Biochemist: The target is the chaperone NapD from Cereibacter: MREPEAHISSAILRVRPGEEAAVVRRVMAVPGCEVAAAGEGRLVVLIETESRGATGAALTELTLLEGVHSACMVYEQVEALKTLGEKA

The starting antibody Fv is: VH: EVQLEESGPELVKPGASVKISCKASGYTFTSSRMNWLRQKPGQGLEWIGWVVLVATEYNEKFKDKATLTADTSSSIVYMHLSSLTSDDNAVYFCTRTVQIRPVTYWGEGTLLTVSS VL: DILMTQTPLSLPVSLGDQASISCRSSQSLLYSNGNNYLEWYLQKPGQSPTLLIYKASNRYSGVPDRFSGSGSGTDFTLKISRVEAEDLGVYYCFQNFPSTSTFGAGTKLEVK

Predicted structure:
């Protein structure tokens, strides 16, 4: 049996220029997602889930948001849950 | 270490406006959610709103009272409070939430006193 | 917006007792990823609130294991198995997802 895990990923979203603020709001409503940066038609989104399947579901939800043209995962890290919750 | 430095206490007259600030340091993500909350004397906590980059969200109760802005280059967020009355007497906290690694950092609070 | 109802509002205890605090939300806090986005905070007298529990049941780093959170959906509970003097203060439940945030009214834990 595998121990409980955290899947920490980042994705770049390509968004309609001029709609960055609205898309940031929409991303912040997707569970496990946080916006780390935004600039000229792009958002960097951080994603934390408990499985690879849940990461895929979050990425799909991000691609379906209004104003999002595409979402591409650019990084993934898996950690055991007992090491999470410590100060950054 | 992460630190949130709020501006100092404010004493203002009824009808005035005030702008209080919160500077984040010790961590390089300036785009994390920054919140403002208040606590009236002897009462509980109220969420006022958050800012992430250029996006904001407000508690409907405060939509006409508070305006949140951010200077991402300096990692400072501001809250402008308008048309102050004694009902606005409170300590105002800024907080920083990192949803991915759930940790919340709190400022020391800014005491606002609206005196007659 | 989501309403958060805490009970009791005041909880007098003897040191060493178990304490139980309830929080009910007007909408489900269980989201599509299987997490309940509910937090518990303690505000000790004269201090800023500190995080105890996140995602309904996970203890934050450094929080003693006498604190436990449980519940799902709309009904949540914080338990303290053996209250110590350092545990006295006001406990808040808090939801901060998806777009807005709401605190419960608070529960004052105090010595009888």
């Amino acid at each position: 049996m595998r121990e409980p895990e955290a899947h920490i990923s980042s994705a770049i979203l390509r968004v309609r220029p001029g709609e960055e603020a609205a898309v940031v709001r929409r991303v912040m409503a997707v569970p496990g997602c946080e916006v780390a940066a935004a600039g000229e038609g792009r958002l960097v989104v951080l994603i934390e889930t408990e499985s690879r399947g849940a990461t895929g579901a979050a990425l799909t939800e991000l691609t379906l948001l209004e104003g999002v043209h595409s979402a591409c995962m650019v990084y993934e890290q898996v950690e055991a849950l007992k090491t999470l919750g410590e100060k950054a | 270490e992460v630190q949130l430095e709020e501006s100092g206490p404010e004493l203002v007259k009824p009808g005035a406006s005030v702008k209080i600030s919160c500077k984040a340091s010790g961590y390089t993500f300036t785009s994390s959610r920054m919140n403002w909350l208040r606590q009236k004397p002897g009462q509980g906590l109220e969420w006022i709103g958050w800012v992430v980059l250029v996006a904001t969200e407000y508690n409907e109760k405060f939509k006409d009272k508070a305006t949140l802005t951010a200077d991402t280059s300096s990692s400072i967020v501001y809250m402008h409070l308008s048309s102050l009355t004694s009902d606005d007497n409170a300590v105002y906290f800024c907080t920083r939430t990192v949803q991915i690694r759930p940790v919340t950092y709190w400022g020391e609070g800014t005491l606002l006193t609206v005196s007659s | 917006d989501i309403l958060m109802t805490q009970t009791p509002l005041s909880l007098p205890v003897s040191l060493g007792d178990q304490a139980s605090i309830s929080c009910r939300s007007s909408q489900s806090l269980l989201y599509s990823n299987g997490n309940n986005y509910l937090e518990w905070y303690l505000q000790k007298p004269g201090q800023s609130p500190t995080l105890l529990i996140y995602k309904a049941s996970n203890r934050y780093s450094g929080v003693p294991d006498r604190f436990s959170g449980s519940g799902s959906g709309t009904d949540f509970t914080l338990k303290i198995s053996r209250v110590e003097a350092e545990d006295l203060g006001v406990y808040y439940c808090f939801q901060n997802f998806p777009s807005t945030s709401t605190f419960g009214a608070g529960t004052k834990l105090e010595v009888k």

Structural biologist: Every structure and every effect on binding discussed here is computed, not measured.

Biochemist: Numbering each chain sequentially, with H: for heavy, L: for light and no prefix for the target, what do L:N33->L, L:R59->L, L:F97->Y and L:P98->D do?

Structural biologist: The score is essentially unchanged, so the starting design remains our template. Position L:33 releases P31, L:97 keeps P31 but loses A29 and V30, and L:98 leaves A29. L:59 is outside the interface. New contacts elsewhere, including H:I100 with I8, may compensate.

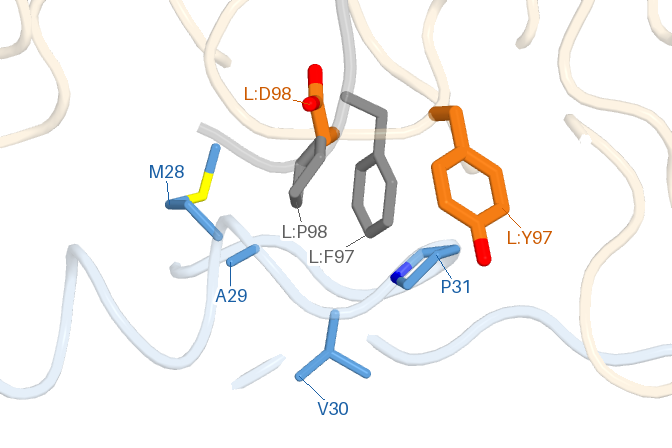
L:F97->Y and L:P98->D near M28, A29, V30 and P31, with old side chains gray, new ones orange and target residues blue. Throughout, dashed lines are the polar contacts of just the one model drawn; the text follows the consensus of the predictions, so the two can differ.

Biochemist: What about H:V98->S, in CDR-H3?

Structural biologist: It is predicted to improve binding and becomes the template. Valine only grazes E34, whereas serine hydrogen-bonds to it. A small hydroxyl probably suits that carboxylate better than a hydrocarbon does. H:I100 also gains contact with G32 and E34.

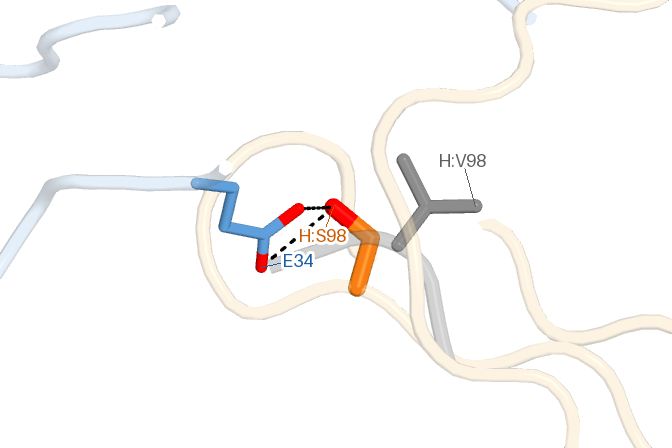
H:V98->S beside E34.

Biochemist: And H:P102->L with H:T104->F?

Structural biologist: The modelled interaction gets stronger, and both are carried forward. Leucine keeps proline's contact with L84 but not G85, while position H:104 stays off the target. The H:I100 backbone now bonds to E34 and H:R101 meets L46, although H:E57 loses its salt bridge to R25. The loop may sit better, but neither replacement can be credited alone.

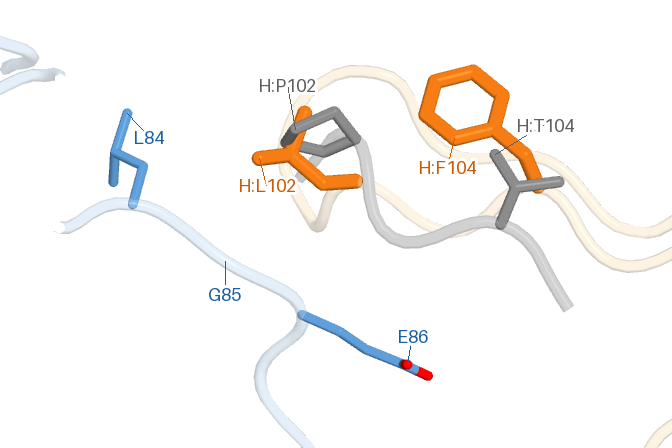
H:P102->L and H:T104->F with L84, G85 and E86.

Biochemist: Next come H:L53->P, H:T56->G, H:S98->A and L:Y37->R.

Structural biologist: The calculation strongly disfavors them, and the antibody docks differently. Hydrogen bonds from H:56 to R25, H:98 to E34 and L:37 to G32 disappear, and H:53 moves from V35 to A38. The arginine's new salt bridges with E34 and E48 apparently cannot make up for that.

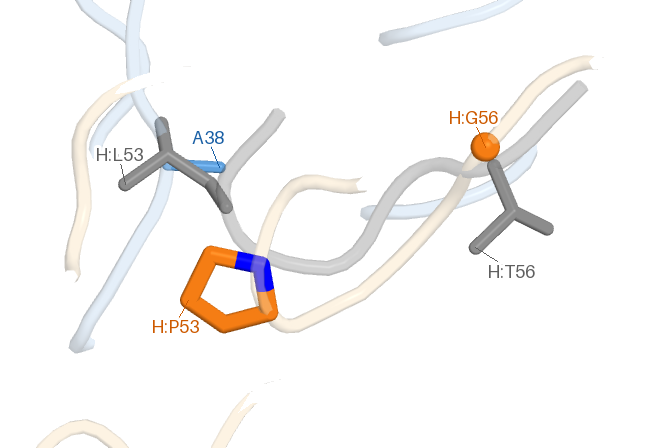
H:L53->P and H:T56->G near A38, with the old binder laid onto the new pose.

Biochemist: How do H:S98->K and H:I100->R fare?

Structural biologist: They are inferior by the score, and the antibody moves on the target. Lysine loses the E34 hydrogen bond and merely brushes G85 through A88. Arginine pairs with E48 but gives up isoleucine's contacts with C33, E34, L46 and I47. Fitting this strand surface seems to matter more than matching its charge.

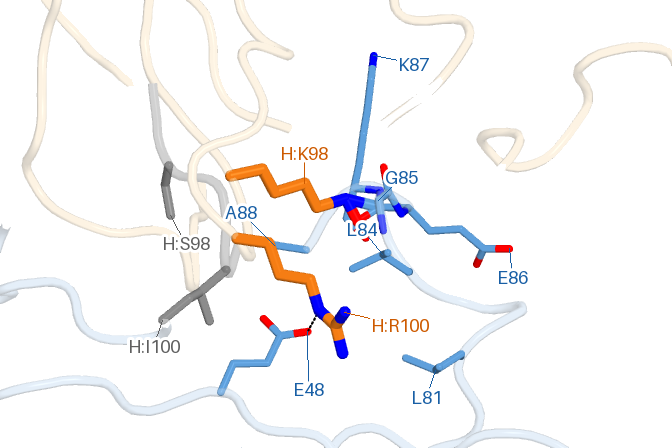
H:I100->R and H:S98->K with E48, L81 and L84 through A88.

Biochemist: What happens with H:A55->F and L:P98->M?

Structural biologist: Predicted binding weakens sharply. Methionine retains A29, and phenylalanine adds A38 to alanine's contacts with helix residues A21 and V24. However, the antibody is displaced, with H:V52 losing V24 and H:V54 losing A21. The ring may be too bulky for CDR-H2 to lie against that helix.

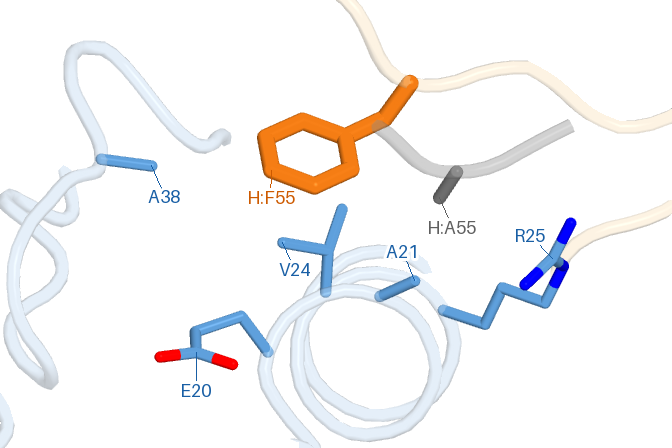
H:A55->F among E20, A21, V24, R25 and A38.

Biochemist: And L:F97->I alone?

Structural biologist: It is predicted to impair binding. Phenylalanine in CDR-L3 covers A29, V30 and P31, while isoleucine holds none of them, and L:N33 also loses P31. Aromatic rings stack well against proline, so hydrophobicity alone is probably insufficient here.

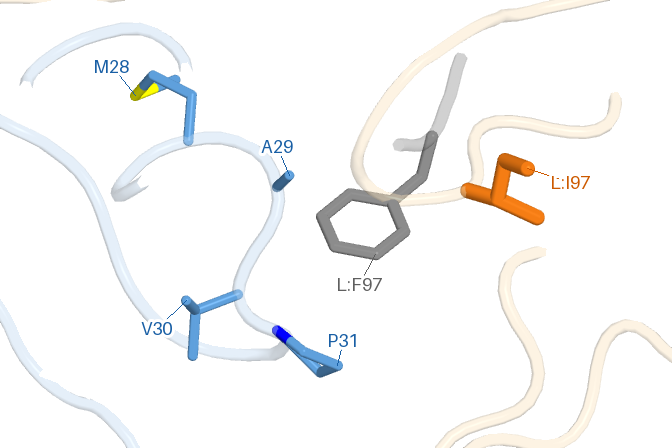
L:F97->I beside M28, A29, V30 and P31.

Biochemist: Consider H:V54->I, H:Y105->I, L:N33->R and L:Y37->F.

Structural biologist: This mutant is disfavored by the calculation. The arginine bonds to the P31 backbone and reaches A54, A58 and E61, and H:54 adds E20, while H:105 stays clear. But removing the L:37 hydroxyl removes its bond to G32, and in the altered placement H:I100 loses C33 and its E34 backbone bond. Those losses may outweigh the gains.

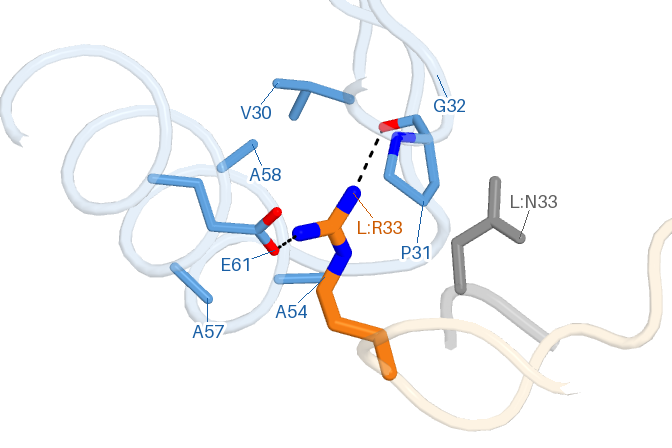
L:N33->R with P31, A54, A58 and E61.

Biochemist: What of H:L53->M, H:T56->P, H:Q99->E and H:R101->S?

Structural biologist: Predicted binding hardly changes, so the template stays. Positions H:56 and H:99 keep their hydrogen bonds to R25 and E34, plausibly because these use the antibody's backbone. Methionine trades V35 for A37 and A38, H:V52 picks up V35, and serine retains only a trace of the L46 contact.

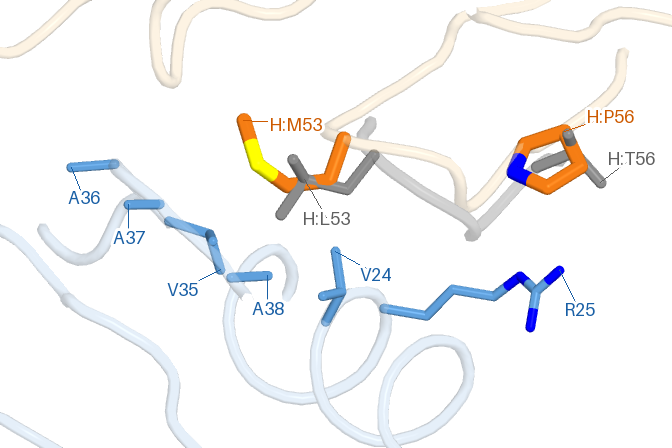
H:L53->M and H:T56->P near R25, V35, A37 and A38.

Biochemist: Then H:L53->K, H:A55->L, H:I100->P and H:Y105->F?

Structural biologist: They are far inferior by the score, and the complex is too uncertain for its contacts to be read. In the template, H:A55 fits against the helix and H:I100 against the strands. Leucine could crowd the former site, and proline cannot donate a backbone hydrogen bond at the latter, but these are conjectures.

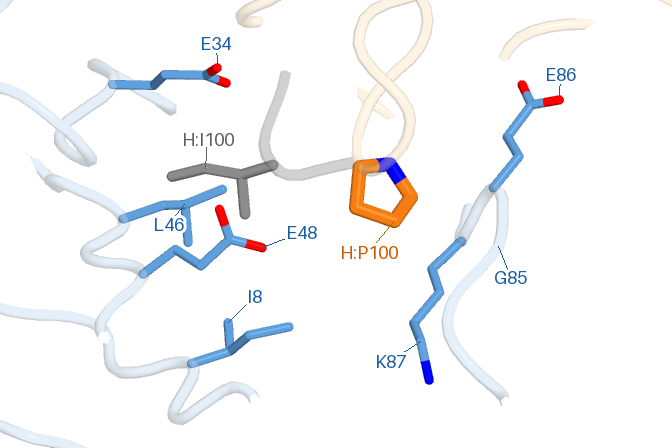
H:I100->P near I8, E34, L46 and E48, with the mutant laid onto the template's pose.

Biochemist: How about H:S98->H and H:I100->L?

Structural biologist: The modelled interaction gets much weaker. Histidine loses serine's bond to E34. Leucine still meets E34, L46 and E48, but loses C33, I47 and the backbone bond as the antibody slides. Both size at H:98 and branching at H:100 could matter, and this pair cannot separate them.

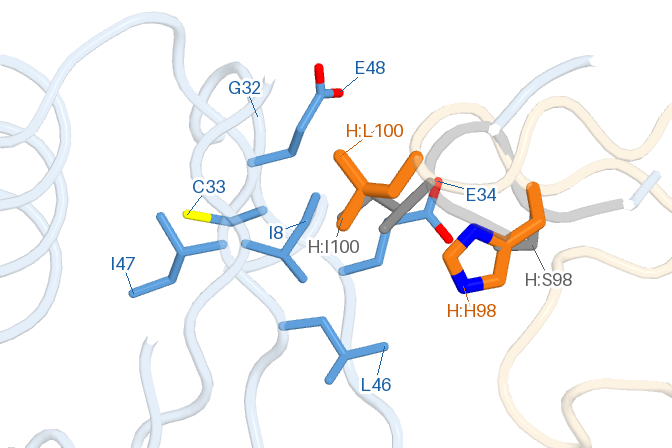
H:I100->L and H:S98->H with C33, E34, L46, I47 and E48.

Biochemist: What does L:F97->Y do on its own?

Structural biologist: The calculation disfavors it. Tyrosine leaves A29, V30 and P31 and only skims M28, while the repositioned H:I100 loses C33. The hydroxyl seems awkward on this nonpolar patch. The first mutant carried it without a net penalty, but with other replacements and an earlier template.

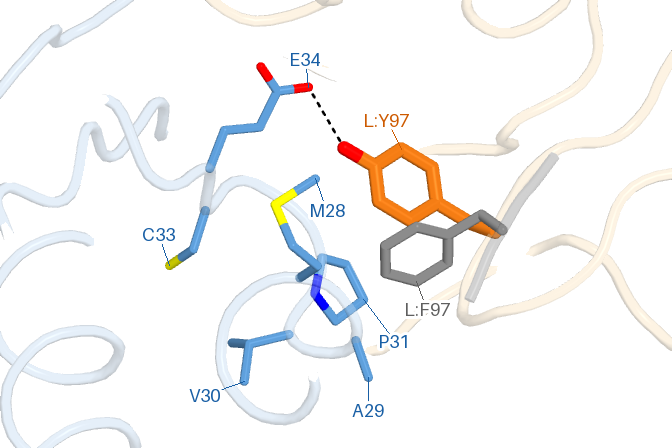
L:F97->Y near M28 through P31, C33 and E34.

Biochemist: And H:T56->N with H:Y105->F?

Structural biologist: Together they are predicted to impair binding. Asparagine keeps the backbone bond to R25, and H:105 contacts the target in neither form, so the local contacts offer no explanation. Farther away, H:I100 loses C33 and its E34 backbone bond, and H:R101 exchanges L46 for I8 and E48.

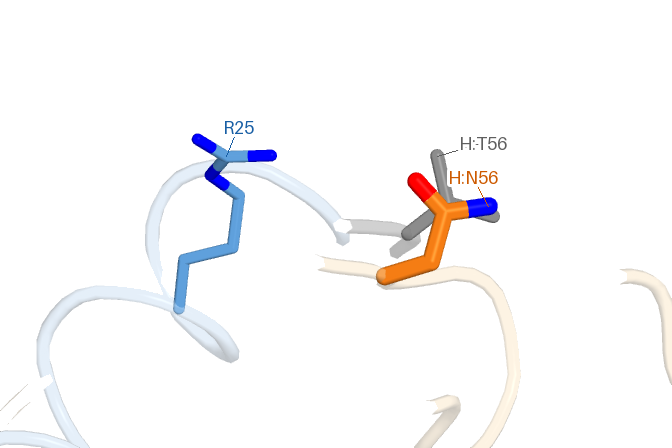
H:T56->N beside R25.

Biochemist: What follows from H:Q99->R, L:N33->H, L:N96->T and L:P98->T?

Structural biologist: This mutant is superior by the score and becomes the template. Position H:99 gives up its backbone bond to E34, and the arginine instead lies against P31 and bonds to its backbone. L:33 releases P31, L:98 releases A29, and L:96 remains uninvolved. As the antibody resettles, L:Y37 meets P31, L:Y31 meets G32 and H:W50 regains M28. Enclosing the P31 loop may repay the lost bonds, including those from H:I100 to E34 and L:Y37 to G32, though no replacement is isolated.

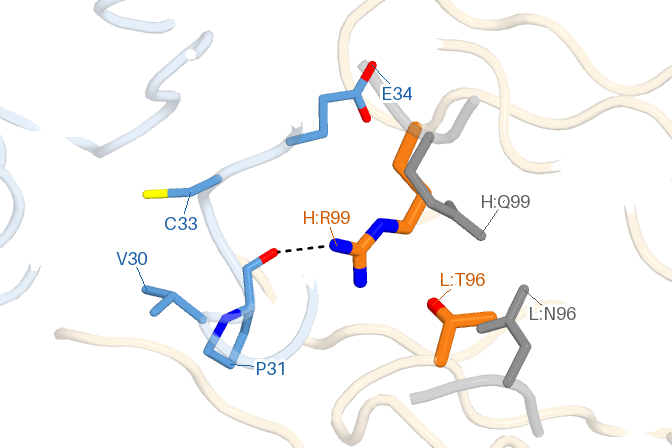
H:Q99->R and L:N96->T with V30, P31, C33 and E34.

Biochemist: What about H:R96->N and H:V103->H?

Structural biologist: The calculation shows no clear preference, and the template is retained. Both positions let go of E86, removing a salt bridge and a packing contact. That loop near the target's C-terminus may be too exposed or mobile for these contacts to contribute much.

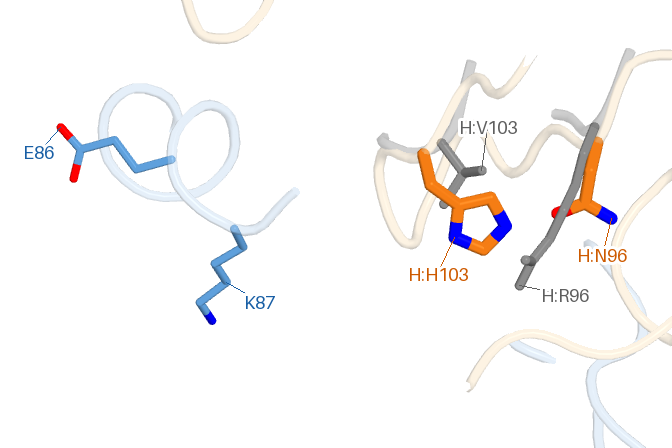
H:R96->N and H:V103->H near E86 and K87.

Biochemist: And H:Y27->W with L:K55->N?

Structural biologist: Predicted binding is greatly impaired. Neither residue at H:27 engages the target, but neutral asparagine in CDR-L2 loses lysine's salt bridge with E48. The antibody shifts, and H:R99 loses its bond to P31. The salt bridge is the likelier cause, although an indirect effect of tryptophan remains possible.

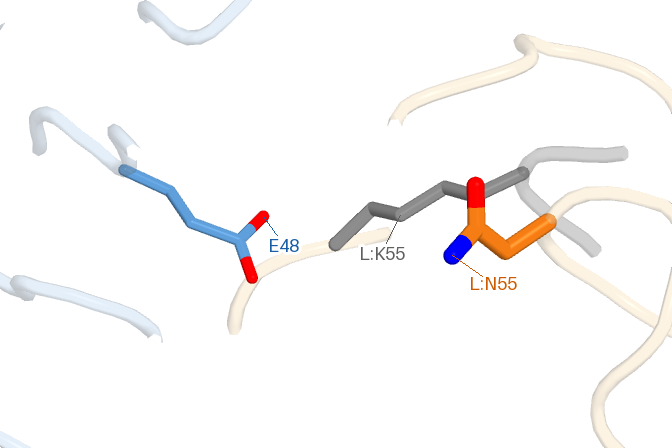
L:K55->N beside E48.

Biochemist: How do H:T56->S, H:I100->V, L:Y37->R and L:F97->Y compare with the template?

Structural biologist: They are strongly disfavored. Serine loses the bond to R25, and the shorter valine no longer reaches I8. Arginine abandons P31 for a salt bridge with E48, L:97 nearly loses P31, and H:R99 stops bonding to it. A looser hold on that proline probably contributes.

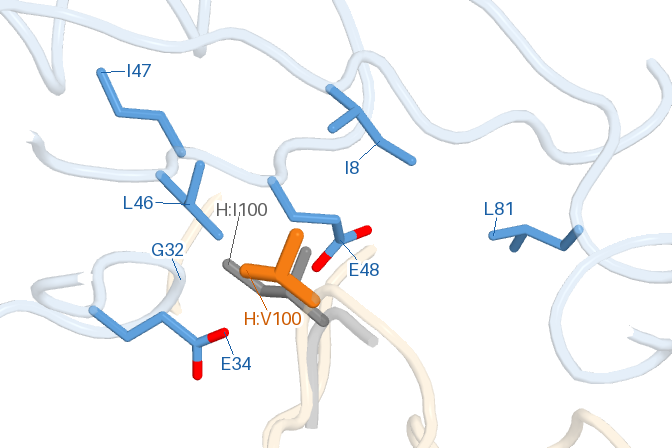
H:I100->V among I8, E34, L46 and E48.

Biochemist: Which design comes out best overall?

Structural biologist: The one carrying H:V98->S, H:Q99->R, H:P102->L, H:T104->F, L:N33->H, L:N96->T and L:P98->T. It is far superior to the start by the score, and its interface is predicted with confidence.

Its sequence is: VH: EVQLEESGPELVKPGASVKISCKASGYTFTSSRMNWLRQKPGQGLEWIGWVVLVATEYNEKFKDKATLTADTSSSIVYMHLSSLTSDDNAVYFCTRTSRIRLVFYWGEGTLLTVSS VL: DILMTQTPLSLPVSLGDQASISCRSSQSLLYSHGNNYLEWYLQKPGQSPTLLIYKASNRYSGVPDRFSGSGSGTDFTLKISRVEAEDLGVYYCFQTFTSTSTFGAGTKLEVK

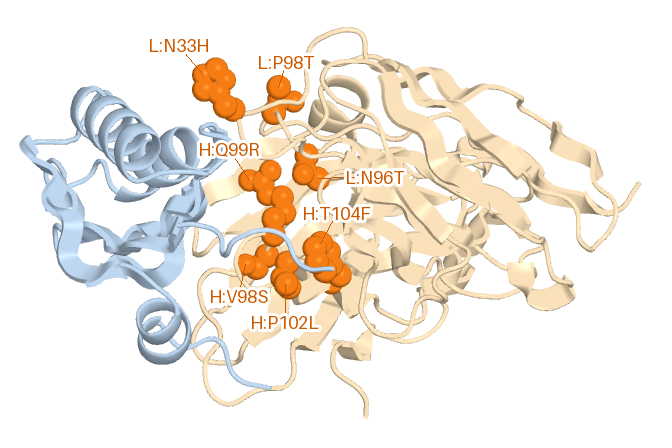
The whole final complex, with the target pale blue, the binder pale orange and side chains that differ from the start as orange spheres.

Biochemist: So what does this target want from a binder?

Structural biologist: The predictions favor aromatic rings around P31, from L:Y31, L:Y37 and especially L:F97, with H:R99 bonding to the target backbone there. On the strands, they favor a small hydroxyl at H:98 for E34, isoleucine at H:100 against I8, E34, L46 and E48, and a positive L:K55 opposite E48. Along the helix, H:W50, H:V52 and a small H:A55 cover A21, V24 and M28, while H:T56 and H:E57 bond to R25. The E86 contacts of H:R96 and H:V103 appear dispensable.

The predictions argue against isoleucine or tyrosine at L:97. Less firmly, since these replacements come in groups, they discourage bulk at H:55 or H:98, replacing H:I100 or L:K55, and giving up close packing or hydrogen bonds to gain a salt bridge.